Nanobody designs against Pseudomonas fluorescens DamX

The nanobody covers a patch of the cell division protein DamX where strands, loops and helices meet around a tryptophan, with aliphatic and basic side chains nearby. Structures and effects on binding are a model's presumably reasonable guesses, not measurements.

Target: MTVAKAAGGSWYAGQPTGNYVVQILGTSSESAAQNFVKEQGGEYRYFKKVLNGKPLYVITYGNFANRDAAVSAIKALPAKVQAGKPWPRTVASVQQELATTR

Starting nanobody: QVQLVESGGGLVQAGGSLRLSCAASGRTLSNYAVGWFRQAPGKEREFVAAIPWESDYEYYADSVKGRFTISRDNAKNTVYLQMNSLKPEDTAVYYCAAIEASLYRGGRPEYFDYWGQGTQVTVSS

Predicted starting complex, target first:
Amino acid sequence: MTVAKAAGGSWYAGQPTGNYVVQILGTSSESAAQNFVKEQGGEYRYFKKVLNGKPLYVITYGNFANRDAAVSAIKALPAKVQAGKPWPRTVASVQQELATTR
Amino acid sequence: QVQLVESGGGLVQAGGSLRLSCAASGRTLSNYAVGWFRQAPGKEREFVAAIPWESDYEYYADSVKGRFTISRDNAKNTVYLQMNSLKPEDTAVYYCAAIEASLYRGGRPEYFDYWGQGTQVTVSS
């Protein structure tokens, strides 16, 4: 069992490609992403991508076997988090972004 | 970089239907969240619907839920707004807007980077 990491793409690379995560938000500030993950705890993680030549830090929630589970999880998120309009995406899509934005 | 062009607006009787299209050029929409907004005379631009990713998960304003459906066709680089059961209150200029999907954070107009020119929808009673 790999010890959970606060940041980085290695966790996402190790997950089944057909699983889903919930995309929460993207921010240009790594410290903001770190604080969000620390304050919310639990199943929140973030990864780094490059958008237009600049780093972007994307926070996700969970690791779900299918889309319906991810959608249900959105409905159970705190109202403050739901206000940011999260949406489900495959682990494969995250892995693809990590592979193409180095 | 991405240019958005709306089409499909017009005059329609209350209870009727229209389908708006938002065609993109310059870049594919596949990595973009796309939203529809509308602005009636003398009012602020308001959120109608958004599709943050390629399919199957959409957000709608309460005033249009059950009547409007947003969809995307990435092969045609186009997003649609199907508007059914139209009411005079739906009369407005409709705009499509886009932002890179990782930056999507809700339906406030200031969050979106790219905008179309708008298409007029007029619903007569």

Numbering is sequential along each chain. The binder's P52, W53, Y57 and A101 surround target W87, while its Y59 and Y104 lie against target K85. In CDR3, S102 hydrogen-bonds to target Q23, G26 and K49, and L103 rests on target L51 and L56. This nanobody is the first baseline, the best design so far, from which each variant is made and against which it is judged.

Design 1. The G107L variant looks like a far worse predicted binder than the baseline. This CDR3 glycine has no steady partner, whereas leucine reaches target K85. CDR2 gains contacts with target R89 and T90, but E100 loses its salt bridge to target K49 and S102 its backbone bond to target G26. In this sequence, the added bulk may shift the binder's seating.

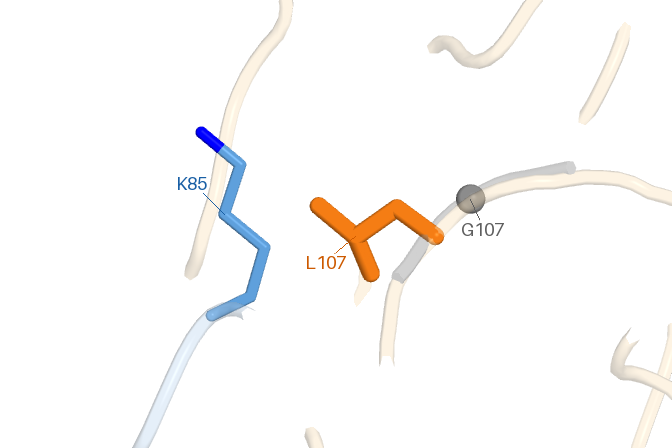
G107L beside target K85, with the old residue gray, the new side chain orange and the target blue. In every panel, a dashed line is a polar contact in that particular model; the text follows the consensus of the predictions, so the two can differ.

Design 2. As I read the prediction, A101W with S102T and R105T is a large loss for binding. The model cannot place this CDR3 variant reliably, so its contacts are unknown. A101 sits against target W87, where tryptophan may not fit, but no substitution can be singled out.

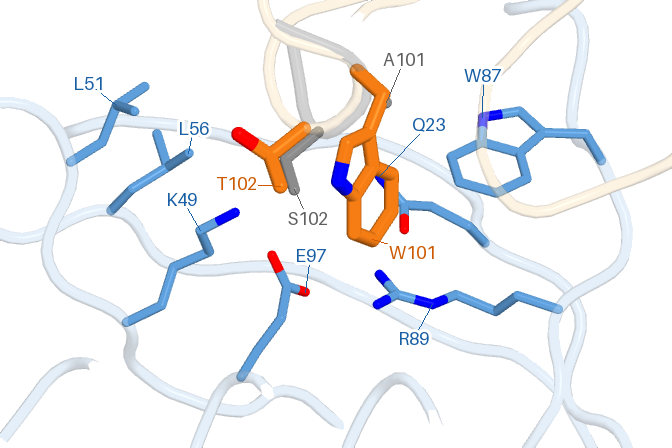
S102T and A101W laid onto the baseline pose, near target Q23, K49 and W87.

Design 3. In this binder, D56T, Y57W and S102L are predicted to reduce binding sharply. In the baseline, D56 meets target R67, and Y57 lies among target V71, I74, W87 and P88. The variant has no dependable placement, so crowding by the larger ring and loss of the serine hydroxyl are only possible causes.

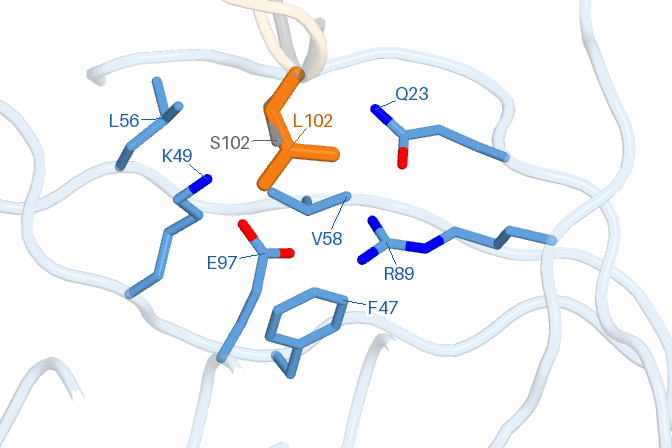
S102L laid onto the baseline pose, near target Q23, K49 and V58.

Design 4. The Y57I, Y59N, L103W variant looks much worse than the baseline in the model. It removes the CDR2 rings that cover target W87 and K85, and enlarges the side chain facing target L51 and L56. Either could spoil the fit, but the complex is too uncertain to tell.

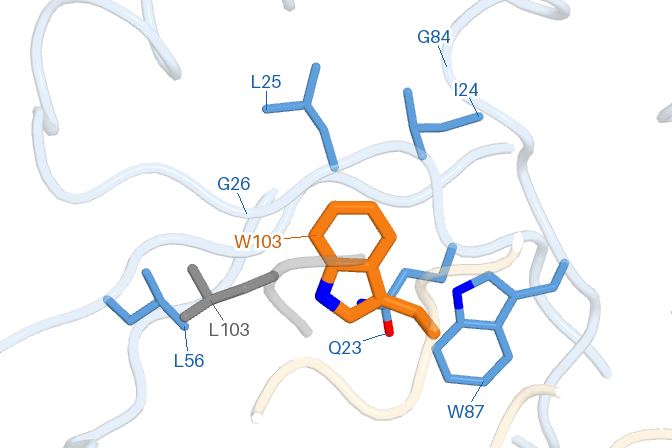
L103W laid onto the baseline pose, near target G26, L56 and W87.

Design 5. The way I see it, R105N is a large predicted loss for binding. The CDR3 arginine only grazes target A83, G84 and K85. Asparagine still brushes the first two, and binder A101 gains a backbone hydrogen bond to target Q23. These contacts do not explain the drop.

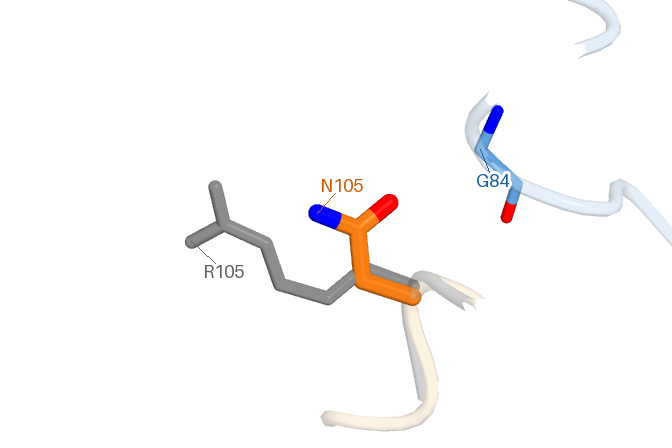
R105N beside target G84.

Design 6. In this binder, P52I boosts predicted binding. Both side chains lean on target W87, but the rest of CDR2 adjusts. S55 now touches that tryptophan and hydrogen-bonds to target R67 and the P88 backbone, while W53 leaves target W87 and Y57 leaves target I74. Replacing the rigid proline plausibly lets the loop settle better. P52I joins the baseline.

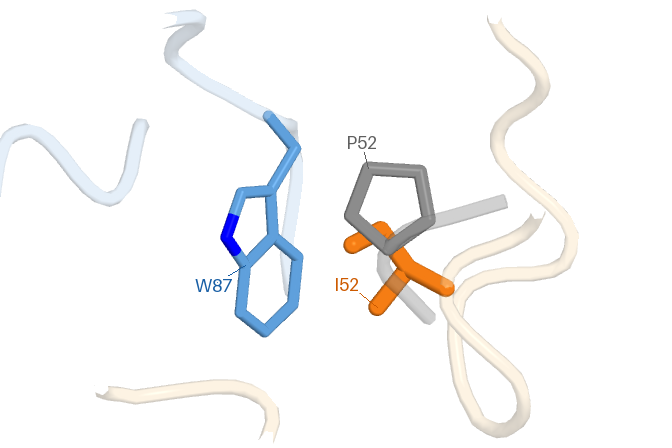
P52I beside target W87.

Design 7. The N31R, I52L, L103F variant looks like a far weaker binder in the prediction. In CDR1, N31 only skims target R102, whereas arginine brings a positive charge near target K49. L52 and F103 keep their predecessors' partners, but hydrogen bonds from Y59 to the target K85 backbone and from S102 to target Q23 disappear. Repulsion and altered shape could both contribute.

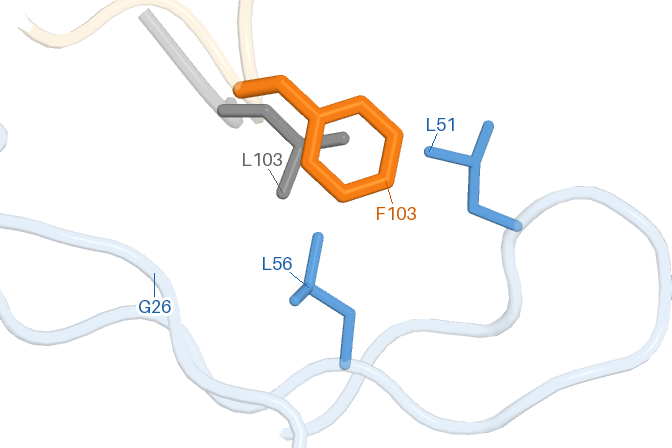
L103F near target G26, L51 and L56.

Design 8. I read S102N with L103F and R105K as a predicted loss for binding. N102 trades serine's bond to target K49 for side-chain bonds to target Q23, R89 and E97, and touches target L56 and V58. The other two positions keep their partners. Burying an amide may cost more than its new bonds repay, though its effect is not isolated.

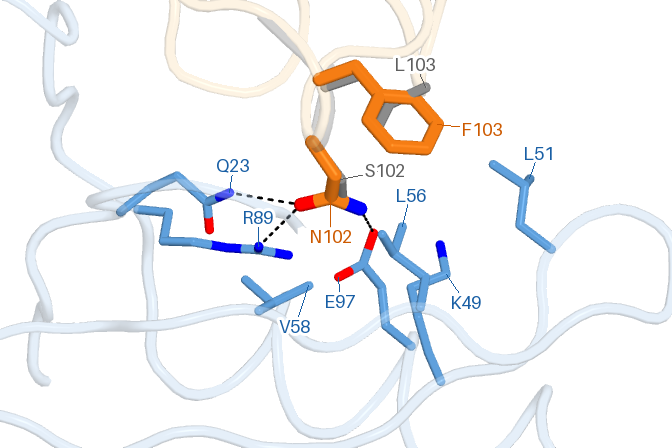
S102N and L103F among target Q23, L51, L56, R89 and E97.

Design 9. Here Y57N greatly reduces modelled binding. Tyrosine spans target V71, W87 and P88; asparagine keeps only the last and adds a hydrogen bond to target R67. Binder S55 and Y59 also lose bonds to the target backbone. The ring probably both covers a hydrophobic patch and steadies its CDR2 neighbours.

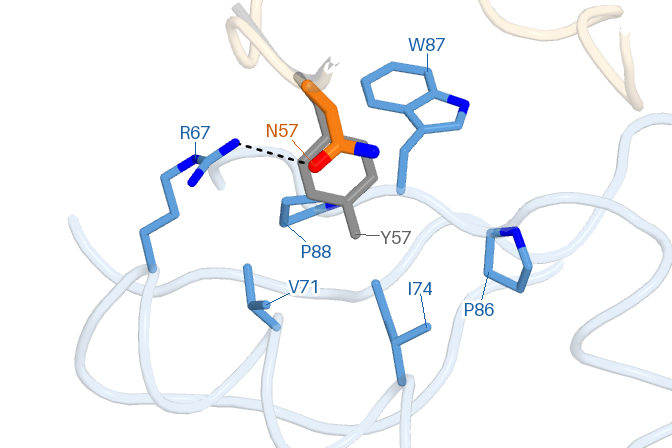
Y57N near target R67, V71, W87 and P88.

Design 10. The N31G, Y104F, G107L variant looks like a better predicted binder than the baseline. F104 keeps tyrosine's contact with target K85 and adds target W87, L107 reaches target K85, and G31 has no steady partner. The salt bridge from E100 to target K49 and the bond from S102 to target Q23 are lost. Since G107L alone fares badly in design 1, its value seems to depend on the surrounding sequence, perhaps on phenylalanine leaving more room. All three substitutions join the baseline.

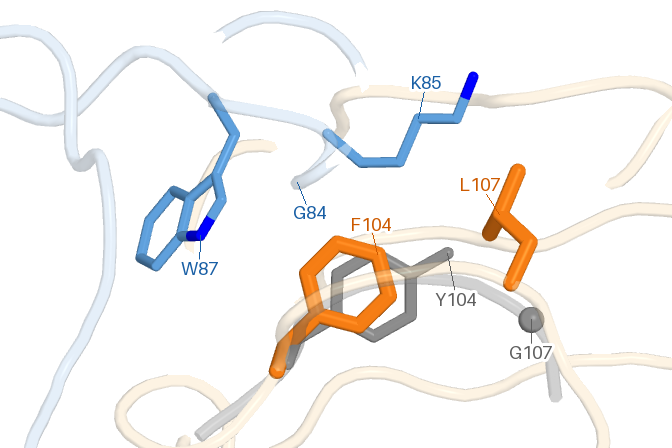
Y104F and G107L beside target G84, K85 and W87.

Design 11. As I see it, L107A is a loss for predicted binding. Alanine scarcely reaches target K85, and binder F104 comes away from target W87. This suggests that leucine now helps by covering the lysine's aliphatic stem and supporting the nearby ring.

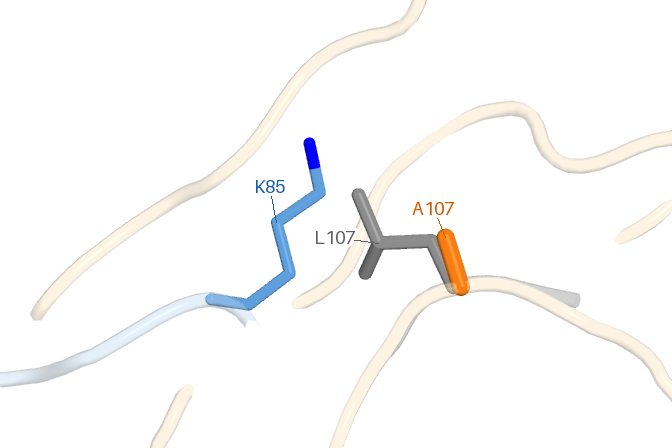
L107A beside target K85.

Design 12. In this binder, S102T does not appreciably alter computed binding. Threonine retains the hydrogen bond to target K49, adding contact with target V58 and a backbone bond to target G26. The site appears to tolerate an extra methyl group without rewarding it, and the baseline keeps serine.

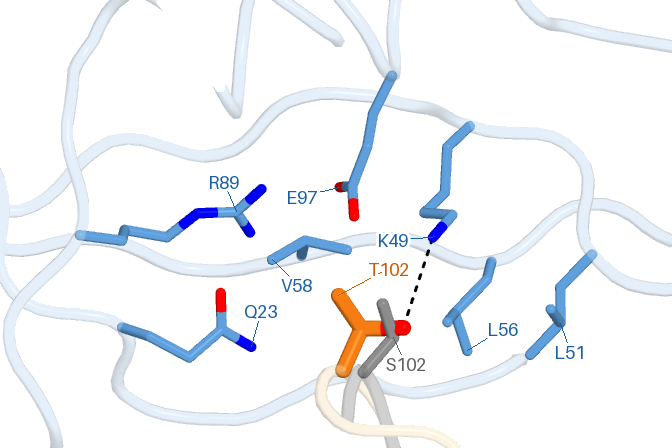
S102T near target Q23, K49 and V58.

Design 13. The I52Q, S55A, D56E variant looks neither better nor worse than the baseline in the model. Q52 and A55 both stay against target W87. Position 55 loses its bond to the target P88 backbone, and Y59 its bond to target P86. New backbone bonds from E56 to target R67 and from A101 to target Q23 may compensate. The baseline stands.

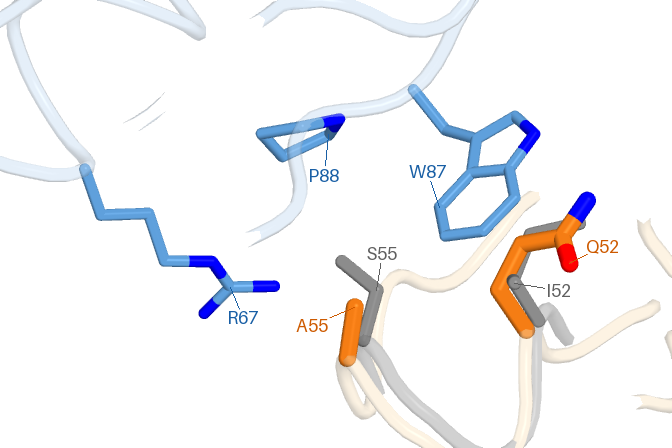
S55A and I52Q near target R67, W87 and P88.

Design 14. The way I see it, E54S is a non-event for predicted binding. The CDR2 glutamate lies on target W87, forms a salt bridge with target R89 and hydrogen-bonds to target S93. Serine merely brushes the tryptophan, so those interactions may offer little advantage over contact with water. E54 stays.

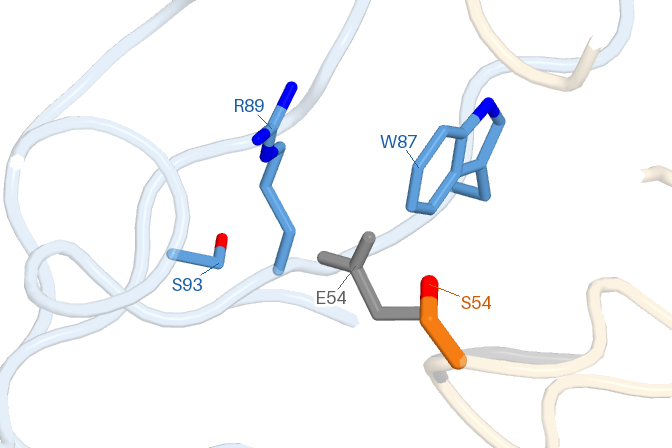
E54S near target W87, R89 and S93.

Design 15. In this binder, F104G reduces expected binding. The ring's contacts with target K85 and W87 give way to glancing ones with target I24, L25 and G84. CDR3 gains backbone bonds to target G26 and G84, but L103 leaves target L51 and Y59 loses its bond to target K85. The new bonds apparently cannot replace aromatic packing.

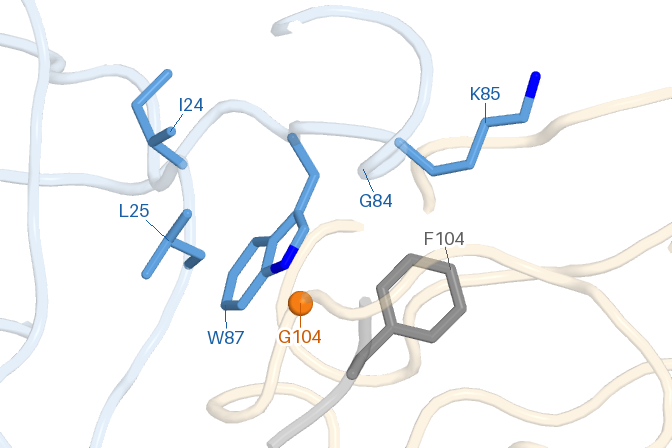
F104G near target G84, K85 and W87.

Design 16. The G106Y variant looks like a worse predicted binder than the baseline. Tyrosine presses against target A83 and G84, which glycine only skims, and binder R105 gains contacts with target L25, G84 and K85. Added contacts do not explain the decline; the loop may need glycine's backbone freedom.

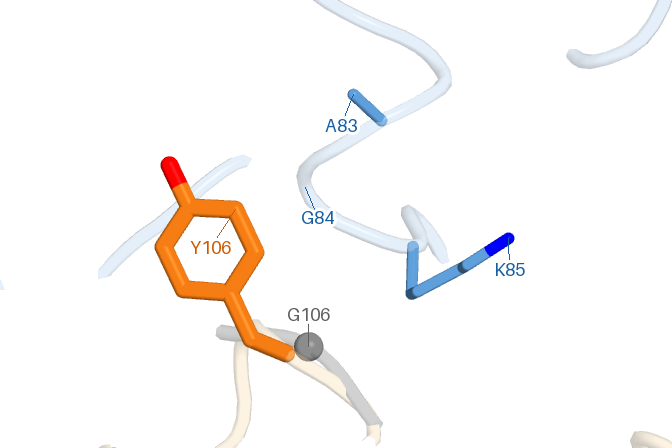
G106Y beside target A83, G84 and K85.

Design 17. I take Y59M with E100L and S102Q to be a loss for modelled binding. Methionine gives up tyrosine's hydrogen bonds to the backbone of target K85 and P86, along with most of its packing. L100 still meets target L51, while Q102 bonds to target Q23, R89 and E97 instead of K49. Losing the tyrosine is a plausible cause, but so is the amide at 102, which echoes design 8.

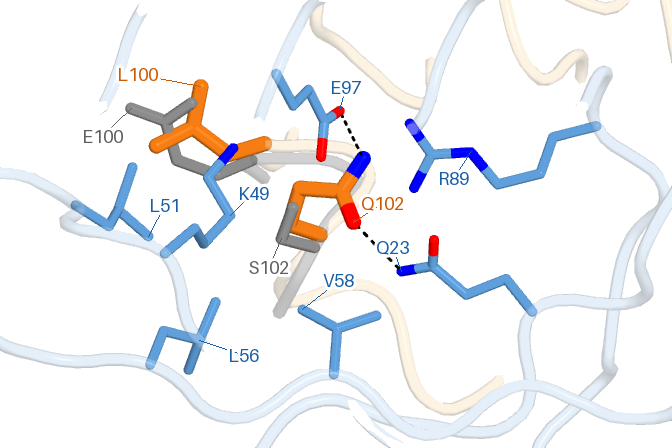
S102Q and E100L among target Q23, K49, L51, R89 and E97.

Design 18. Together, A101D, S102T and L107G reduce predicted binding. D101 stays on target W87 but brings a negative charge near target E97. G107 lets go of target K85 and F104 leaves target W87, although E100 regains its salt bridge to target K49. Since S102T alone is neutral, the aspartate and the missing leucine are the likelier causes.

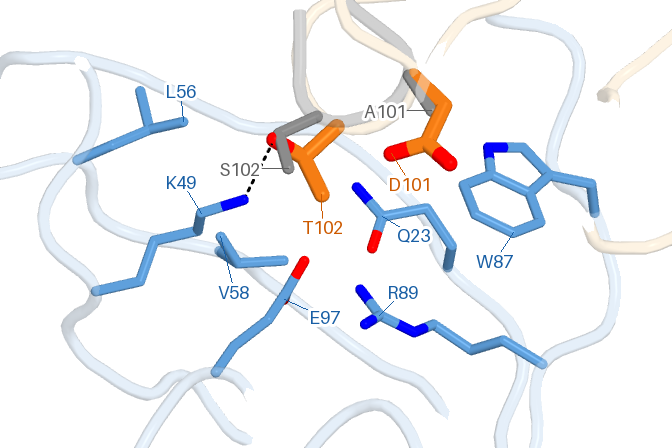
S102T and A101D near target K49, W87 and E97.

Design 19. The E54D variant looks about equal to the baseline in predicted binding. The shorter acid loses glutamate's contacts with target W87, R89 and S93 and finds no lasting replacement. As with serine, this suggests the position contributes little. The baseline is unchanged.

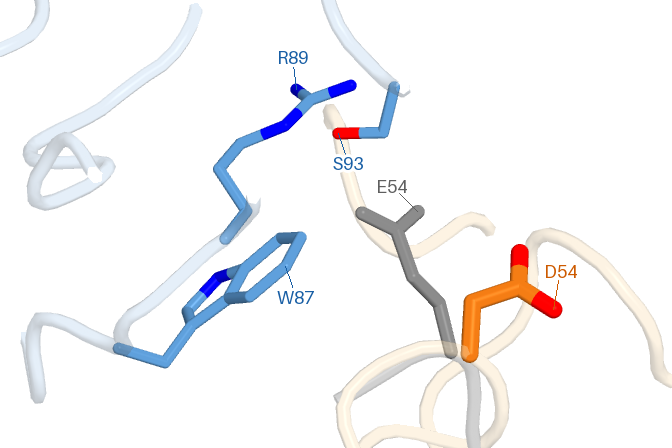
E54D near target W87, R89 and S93.

The best overall is design 10, which carries N31G, P52I, Y104F and G107L. It is predicted to bind far better than the start, and its interface is modelled with confidence.

Final nanobody: QVQLVESGGGLVQAGGSLRLSCAASGRTLSGYAVGWFRQAPGKEREFVAAIIWESDYEYYADSVKGRFTISRDNAKNTVYLQMNSLKPEDTAVYYCAAIEASLFRGLRPEYFDYWGQGTQVTVSS

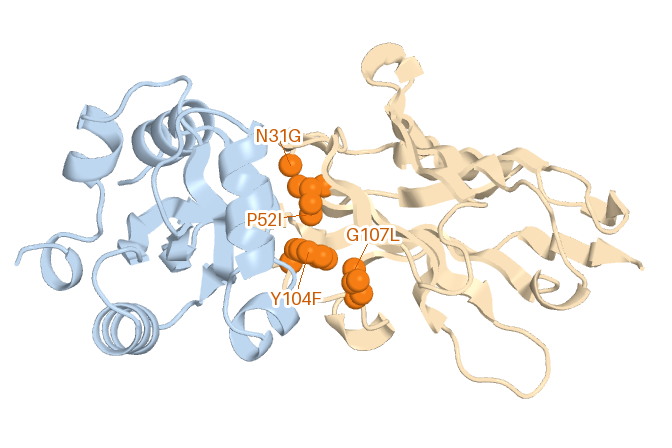
The final complex, with DamX pale blue, the nanobody pale orange and the side chains that differ from the start as orange spheres.

The predictions favor a binder that encloses target W87 and K85 with aromatic and aliphatic side chains. In CDR2, that means tyrosine at 57 for the hydrophobic patch and probably tyrosine at 59 for the target backbone. Isoleucine beats proline at 52, though glutamine is tolerated in one combination. In CDR3, the favored pairing is phenylalanine at 104 with leucine at 107, a leucine that is harmful when added alone to the start. A small hydroxyl side chain, serine or threonine, suits 102 beside target K49. A101 and L103 are sensible to keep, although they change only alongside other substitutions, while position 54 is permissive.

The predictions disfavor stripping the rings from binder positions 57 and 104, shortening L107, putting tyrosine in place of G106 and replacing R105 with asparagine. Less directly, they argue against larger side chains at 102 and against like charges near target K49 or E97. Extra hydrogen bonds and salt bridges do not reliably improve modelled binding here, so preserving the packing around target W87 and K85 comes first.